Designing a minibinder against Abitram

The target was the protein Abitram from a gastropod, possibly just one domain of it. Its binding site combined largely hydrophobic strands with loops and helices bearing charged and aromatic residues.

Target sequence: MIESDFESPLPHRSNHNDKPPSVIERYFKKRYKTDNKYEDQLVLTHSNRVCVVCVANSHPLIEQKKSVTSVSFGEEGWNRLDNKFSGKSKRGAQWLDCKAPLCEVTCSDGTKYTLVCCVKGQLIEVNENLQKTPQLLIDKPHGEGYLAVILPGLKWFEHEMKQLKSEEDYQNELEKRLHNS

The starting design was a helical minibinder of 73 residues: QPPPLFYGLMYGEESPRESVKKLVKAIFDQEFGDKEDEESIQEFAQYLQENFFPGFSLEELLEILRDFVRERR

Predicted starting complex, target first:
């Protein structure tokens, strides 16, 4: 279906609601972080080294359709909102290890989840909209509900990508979970 | 509403200048360090346009970089 709706004579139709094909689907590769708690995360990776950290569809937050009441980018000991980009100061830039916490998610049923960086690199940005509209994390997890933008160092980018599961390996992992449950 | 840097990265469209500066600073610090001469800035702007911000003109990126270099002093 190409361009079928833009010929409408109406001044406003859903053509502004039709997002272009996601760059994510055309230019970013999907890599996955898994663990024994099945709190999986998705990392969208580009050859320019930009990584966008998300929640994976298999994560309990999404699979169990949790209602999210808050997303906090900090707690005692760390604050991802305090990330300095002043040209006069080299302090305040945050370099995160792959296990570093990004945020704490609190659900209406009282369950809490920690979401992590997944990729060793420099924290560029966290999605502050999740503080005002936390349900985006569930409703649009790989678009407007993303967690953070990370820029891995040039020297370790390839190594970091190898530590994450490819789409094929991840689907195999998901099949193993169904078979062994 | 989506955060501004996400749209610039994902769709190649213009992002607010402050959001772009975050990624520019990170790339500059990691790859270009103290190369603040005009020839290096020109090369860096082209590198940024080709690899990160295809929706920006070279002149827009040069203005951001020159402001960035000025702020470091």
């Amino acid at each position: 279906m190409i361009e079928s709706d833009f010929e409408s004579p109406l001044p406003h139709r859903s053509n502004h609601n039709d997002k272009p094909p996601s760059v994510i689907e055309r230019y970013f590769k999907k890599r996955y972080k898994t663990d024994n708690k099945y709190e999986d995360q998705l990392v969208l990776t580009h050859s320019n080294r930009v990584c966008v950290v998300c929640v994976a569809n298999s994560h309990p937050l999404i699979e169990q359709k949790k209602s999210v009441t808050s997303v906090s980018f900090g707690e005692e000991g760390w604050n991802r909102l305090d990330n300095k980009f002043s040209g006069k100061s080299k302090r305040g830039a945050q370099w995160l290890d792959c296990k570093a916490p990004l945020c704490e998610v609190t659900c209406s049923d009282g369950t809490k989840y920690t979401l992590v960086c997944c990729v060793k690199g420099q924290l560029i940005e966290v999605n502050e909209n999740l503080q005002k509209t936390p349900q985006l994390l569930i409703d649009k997890p790989h678009g407007e509900g993303y967690l953070a933008v990370i820029l891995p160092g040039l020297k370790w980018f390839e190594h970091e990508m190898k530590q994450l599961k490819s789409e094929e390996d991840y689907q195999n992992e998901l099949e193993k979970r169904l078979h062994n449950s | 509403q989506p955060p501004p840097l996400f749209y610039g990265l994902m769709y190649g469209e213009e992002s607010p200048r402050e959001s772009v500066k975050k990624l520019v600073k990170a790339i500059f610090d990691q790859e270009f360090g103290d190369k603040e001469d005009e020839e290096s800035i020109q090369e860096f702007a082209q590198y940024l346009q080709e690899n990160f911000f295809p929706g920006f003109s070279l002149e827009e990126l040069l203005e951001i970089l020159r402001d960035f270099v000025r702020e470091r002093r």

All structures and binding effects here were computed, and none has been tested experimentally.

The first trial paired L5I with E31D. The binder's Leu5 had packed against the target's Glu125, and its Glu31 had formed a salt bridge with the target's Arg49. Once these substitutions were adopted, the binder was predicted to bind more tightly, and this became the current lead. Both contacts survived a shift in pose, and binder residues Ile5 and Phe6 gained backbone hydrogen bonds to Glu125, which may explain the improvement.

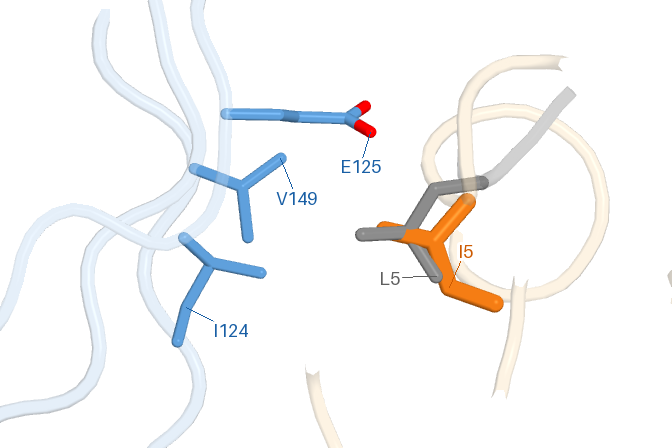
L5I near target Ile124, Glu125 and Val149, with the old side chain gray, the new one orange and target residues blue. Throughout, dashed lines are the polar contacts of just the one model drawn; the discussion ignores those that don't recur across predictions.

D31W replaced the aspartate that paired with the target's Arg49. The computed call was far worse. No reliable binding pose emerged, perhaps because a bulky, neutral ring could not stand in for the salt bridge.

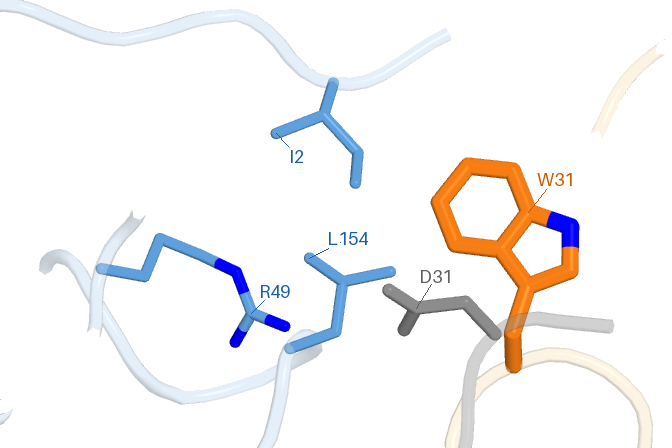
D31W near target Arg49 and Leu154.

E71D and R72I changed two residues in the fourth helix that only grazed the target around Gly87. Bearing these substitutions, the binder was expected to bind less strongly. Both positions remained peripheral, but the distant backbone hydrogen bonds to target Glu125 vanished, suggesting an indirect effect.

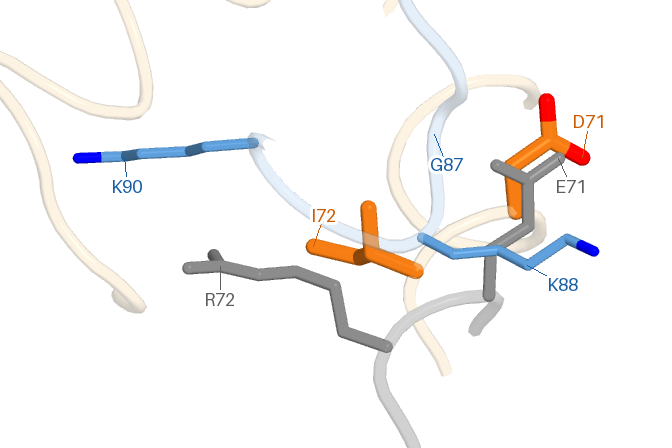
E71D and R72I near target Gly87, Lys88 and Lys90.

K22R exchanged a second-helix lysine that lay against the target's Phe85 and formed a salt bridge with its Glu125. In the model, it appeared inconsequential for binding and was not kept. Arginine preserved both interactions, as its similar length and charge would suggest, and added a hydrogen bond to the backbone of target Ile124.

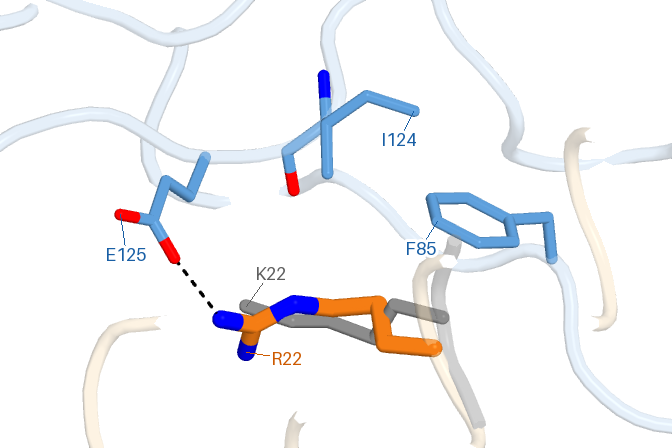
K22R near target Phe85, Ile124 and Glu125.

K22P altered the same lysine alongside F52Y, whose third-helix phenylalanine rested on the target's Asn48 and Val50. With both adopted, predicted binding was tighter, and the variant became the current lead. Tyr52 kept that packing while its hydroxyl could now bond to Asn48's backbone. Pro22 gave up the salt bridge, and binder Leu23 reached target Leu151. The added hydrogen bond plausibly helped, though neither substitution was tested alone.

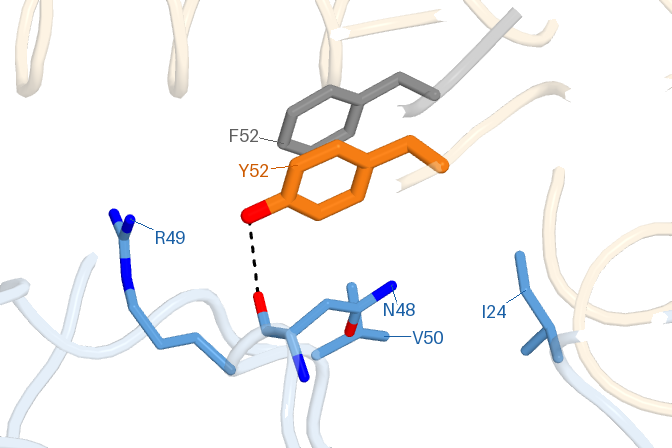
F52Y near target Asn48, Arg49 and Val50.

Y52W and P54L changed that tyrosine and a loop proline with no lasting target contact. The modeled call was far worse. Trp52 still packed against target Asn48 and Val50, but both it and binder Asn51 lost their hydrogen bonds to Asn48. The larger ring may have fitted poorly, or removing proline may have loosened the loop.

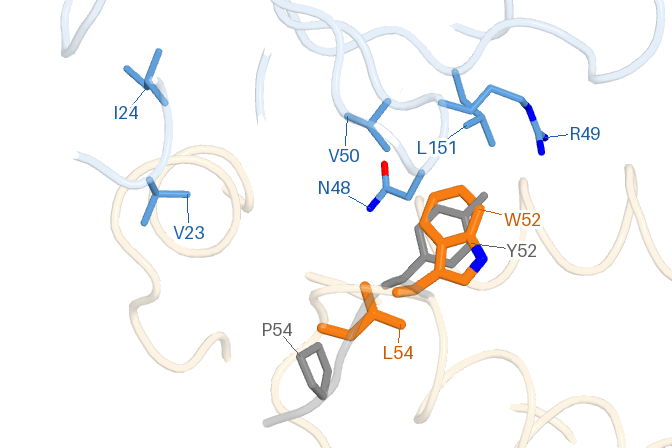
Y52W and P54L near target Ile24, Asn48 and Val50.

Q30M replaced a second-helix glutamine that hydrogen-bonded to the target's Arg49 and Gln122 and lay against its Trp95. Bearing methionine, the binder was predicted to bind less strongly. The pose shifted, leaving Met30 against target Ile124. A nonpolar side chain could not reproduce the amide's bonds, which probably helped position the helix.

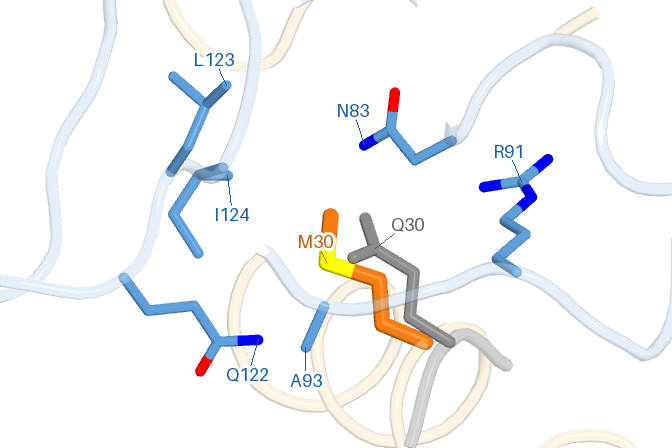
Q30M near target Gln122 and Ile124, with the old binder overlaid on the new pose.

P4A and F6Y came next. Pro4 skimmed the target's Glu125 and Tyr146, while Phe6 packed on its Val52, Gly143 and Tyr146 and made a backbone hydrogen bond to Glu125. The pair appeared detrimental to computed binding. Ala4 had no steady contact, and Tyr6 kept the packing but bonded to the backbone of target His142 instead of Glu125. Accommodating the hydroxyl or losing proline's rigidity could have been responsible.

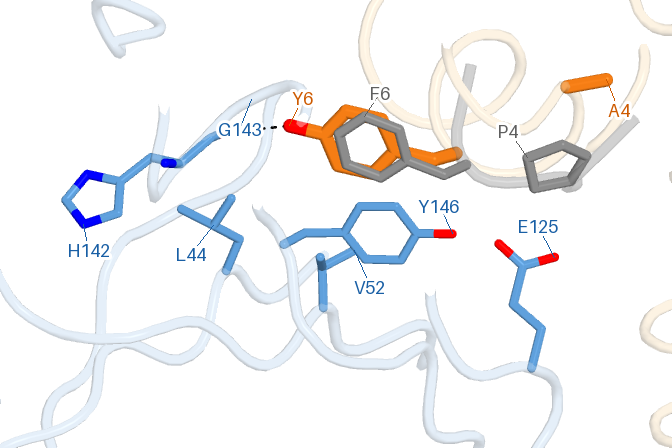
P4A and F6Y near target Val52, Glu125, His142 and Tyr146.

S57D changed a loop serine that made no consistent contact with the target. Once it was adopted, the binder was expected to bind more tightly, making this the current lead. Asp57 also stayed clear of the target, so the contacts did not explain the gain.

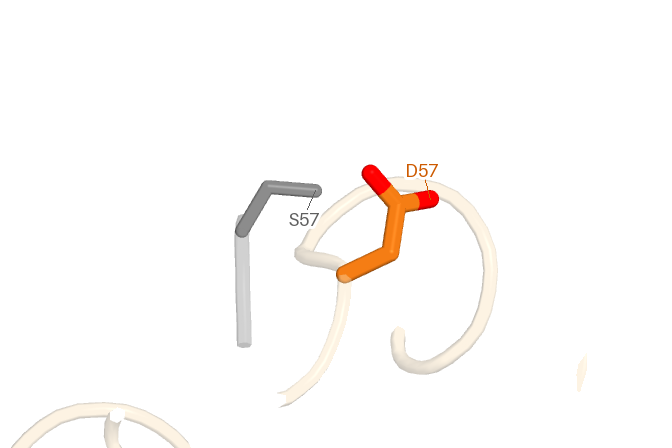
S57D, with no target residue close enough to draw.

A26L and D29E enlarged two second-helix residues. Ala26 brushed the target's Gln122, Ile124 and Leu151, while Asp29 packed against its Lys90 with a backbone hydrogen bond. The predicted call was far worse. In a shifted pose, Leu26 met target Phe85 and Ile124, Glu29 lost Lys90, and binder Gln30 left target Trp95. The added bulk may have displaced the helix.

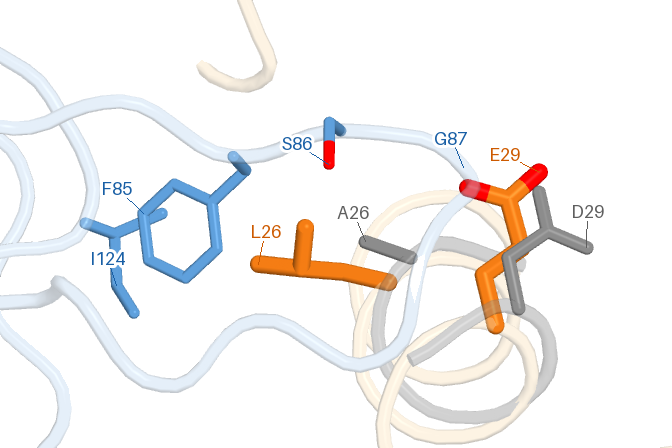
A26L and D29E near target Phe85, Gly87 and Ile124, with the old binder overlaid on the new pose.

P4S and D31W replaced the proline beside target Glu125 and Tyr146 and the aspartate paired with target Arg49. Bearing both, the binder bound much less strongly in the model. Ser4 hydrogen-bonded to both target neighbors and Trp31 packed on target Leu154, but Arg49 lost its salt bridge and its bond to binder Gln30. As with D31W alone, abandoning Arg49 was the likely cost.

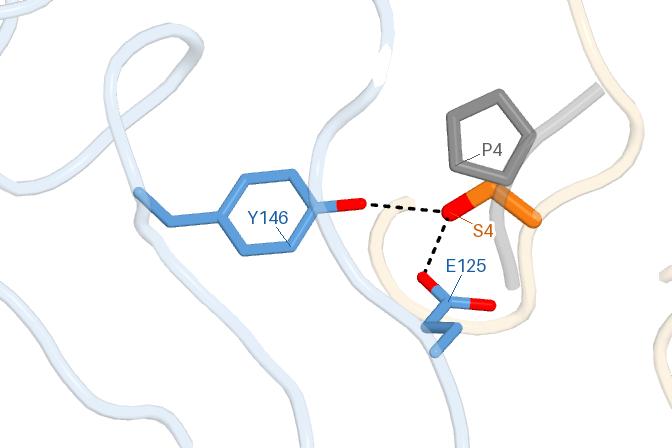
P4S near target Glu125 and Tyr146.

P22R and D29R changed the proline, which by now rested on target Phe85, and the aspartate against target Lys90. Together they appeared strongly detrimental to predicted binding. The pose shifted, and Arg22 formed a salt bridge with target Glu125, but the Phe85 and Lys90 contacts disappeared. Arginine had been tolerated at position 22 earlier, making Arg29 or the combination the likelier cause.

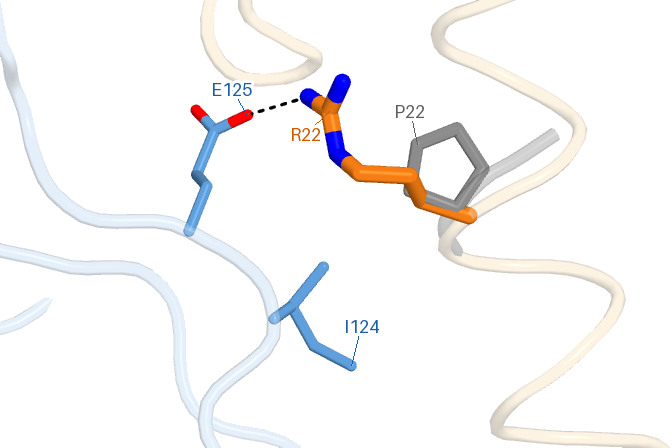
P22R near target Ile124 and Glu125, with the old binder overlaid on the new pose.

M10S and K25R altered a first-helix methionine nestled against target Ile24 and Phe28 and a lysine lying on target Phe85. Once they were introduced, modeled binding was much looser. Arg25 retained Phe85, but Ser10 had no stable contact, and the shifted binder lost Ile5's hold on target Glu125. Serine was probably too small and polar for methionine's hydrophobic patch.

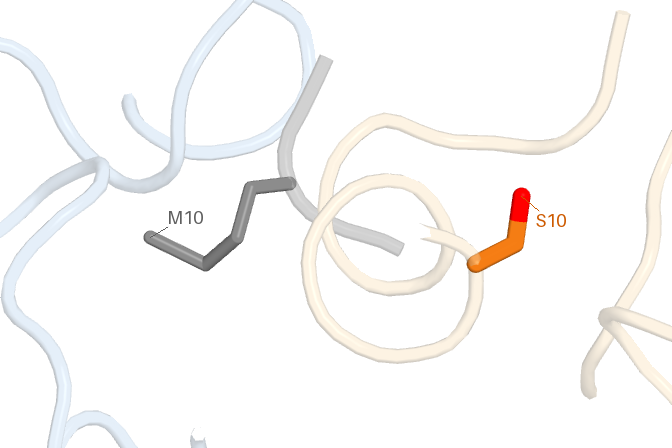
M10S with the old binder overlaid on the new pose and no target residue close enough to draw.

P4A and Q30R replaced the proline near target Tyr146 and the glutamine bonded to target Arg49 and Gln122. The computed call was far worse. No dependable pose was found. An earlier variant containing P4A had still docked, so suspicion fell on Arg30, which would bring positive charge toward Arg49.

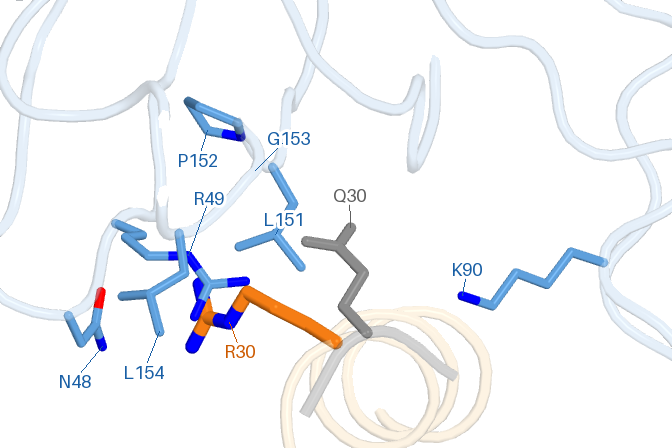
Q30R near target Arg49, Lys90 and Leu151, with the variant overlaid on the earlier design's pose.

G55E changed a loop glycine with no persistent target contact. Bearing glutamate, the binder was expected to bind less strongly. Glu55 found no steady partner either, leaving the decline unexplained by contacts, although the loop may have needed glycine's backbone freedom.

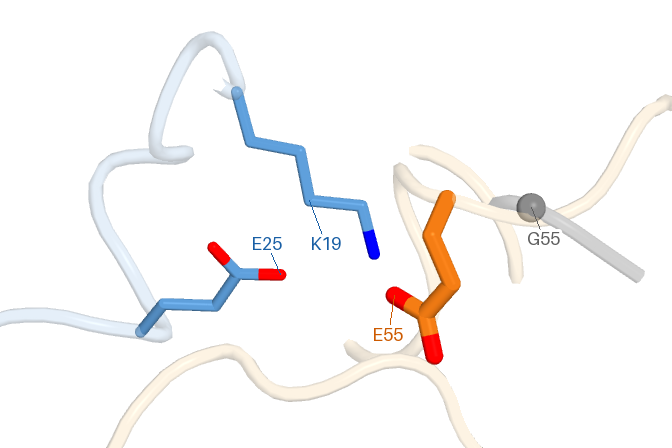
G55E near target Lys19 and Glu25.

D29R, on its own, replaced the aspartate against the target's Lys90. It appeared detrimental to binding in the prediction. Arg29 bonded to the backbones of target Ser86 and Ser89 but left Lys90. A long, positive side chain probably suited this lysine-rich loop less well than a short acid.

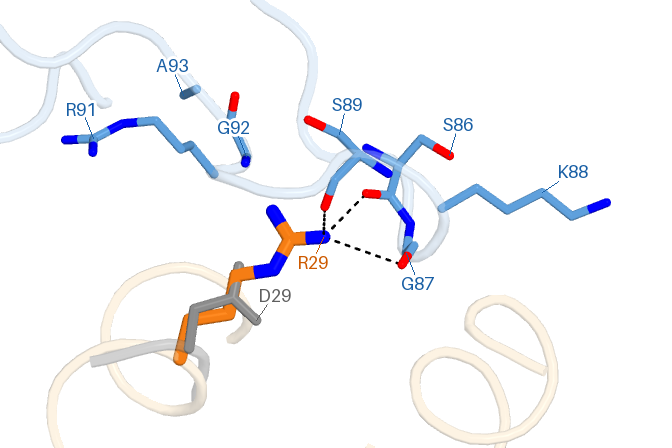
D29R near target Ser86, Lys88 and Ser89.

L9Y and P22F replaced a leucine in light contact with target Phe28, Val50 and Val149 and the proline on target Phe85. With both in place, the binder was predicted to bind far more loosely. Tyr9 packed on Phe28 and hydrogen-bonded to target Asn48, while Phe22 kept Phe85. These contacts did not account for the drop, though the rings may have caused crowding.

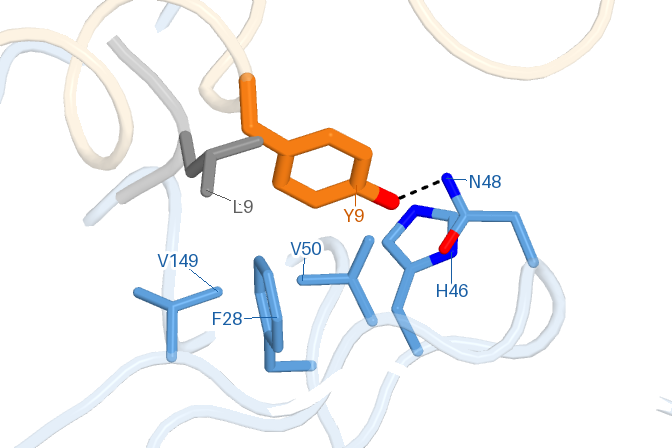
L9Y near target Phe28, Asn48 and Val50.

The best design overall carried L5I, E31D, K22P, F52Y and S57D. It had a confidently modeled interface and was predicted to bind far better than the starting design.

Final sequence: QPPPIFYGLMYGEESPRESVKPLVKAIFDQDFGDKEDEESIQEFAQYLQENYFPGFDLEELLEILRDFVRERR

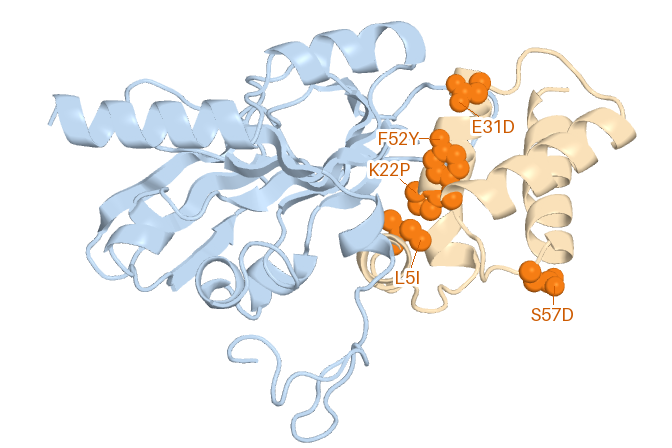
The final complex, with the target pale blue, the binder pale orange and side chains that differ from the start as orange spheres.

For this target, the predictions favored a hydrophobic first helix, with binder Ile5 and Phe6 making backbone bonds to target Glu125, Phe6 packed on target Val52 and Tyr146, and Met10 covering target Ile24 and Phe28. On the binder's second helix, they favored Pro22 and Lys25 against target Phe85, Leu23 against target Ile124 and Leu151, and a small residue at position 26. Its polar residues were best kept as Asp29 for target Lys90, Gln30 for target Arg49 and Gln122, and Asp31 for Arg49. Binder Tyr52 offered both a ring and a hydroxyl to target Asn48, while Gly55 and Asp57 were preferred away from the interface.

The predictions argued against arginine at 29, methionine at 30 and tryptophan at 31. Evidence against arginine at 30, serine at 10 and extra bulk at 9, 26 or 52 came only from paired substitutions. New contacts generally did not compensate for losing the polar ones around the target's Arg49 and Lys90.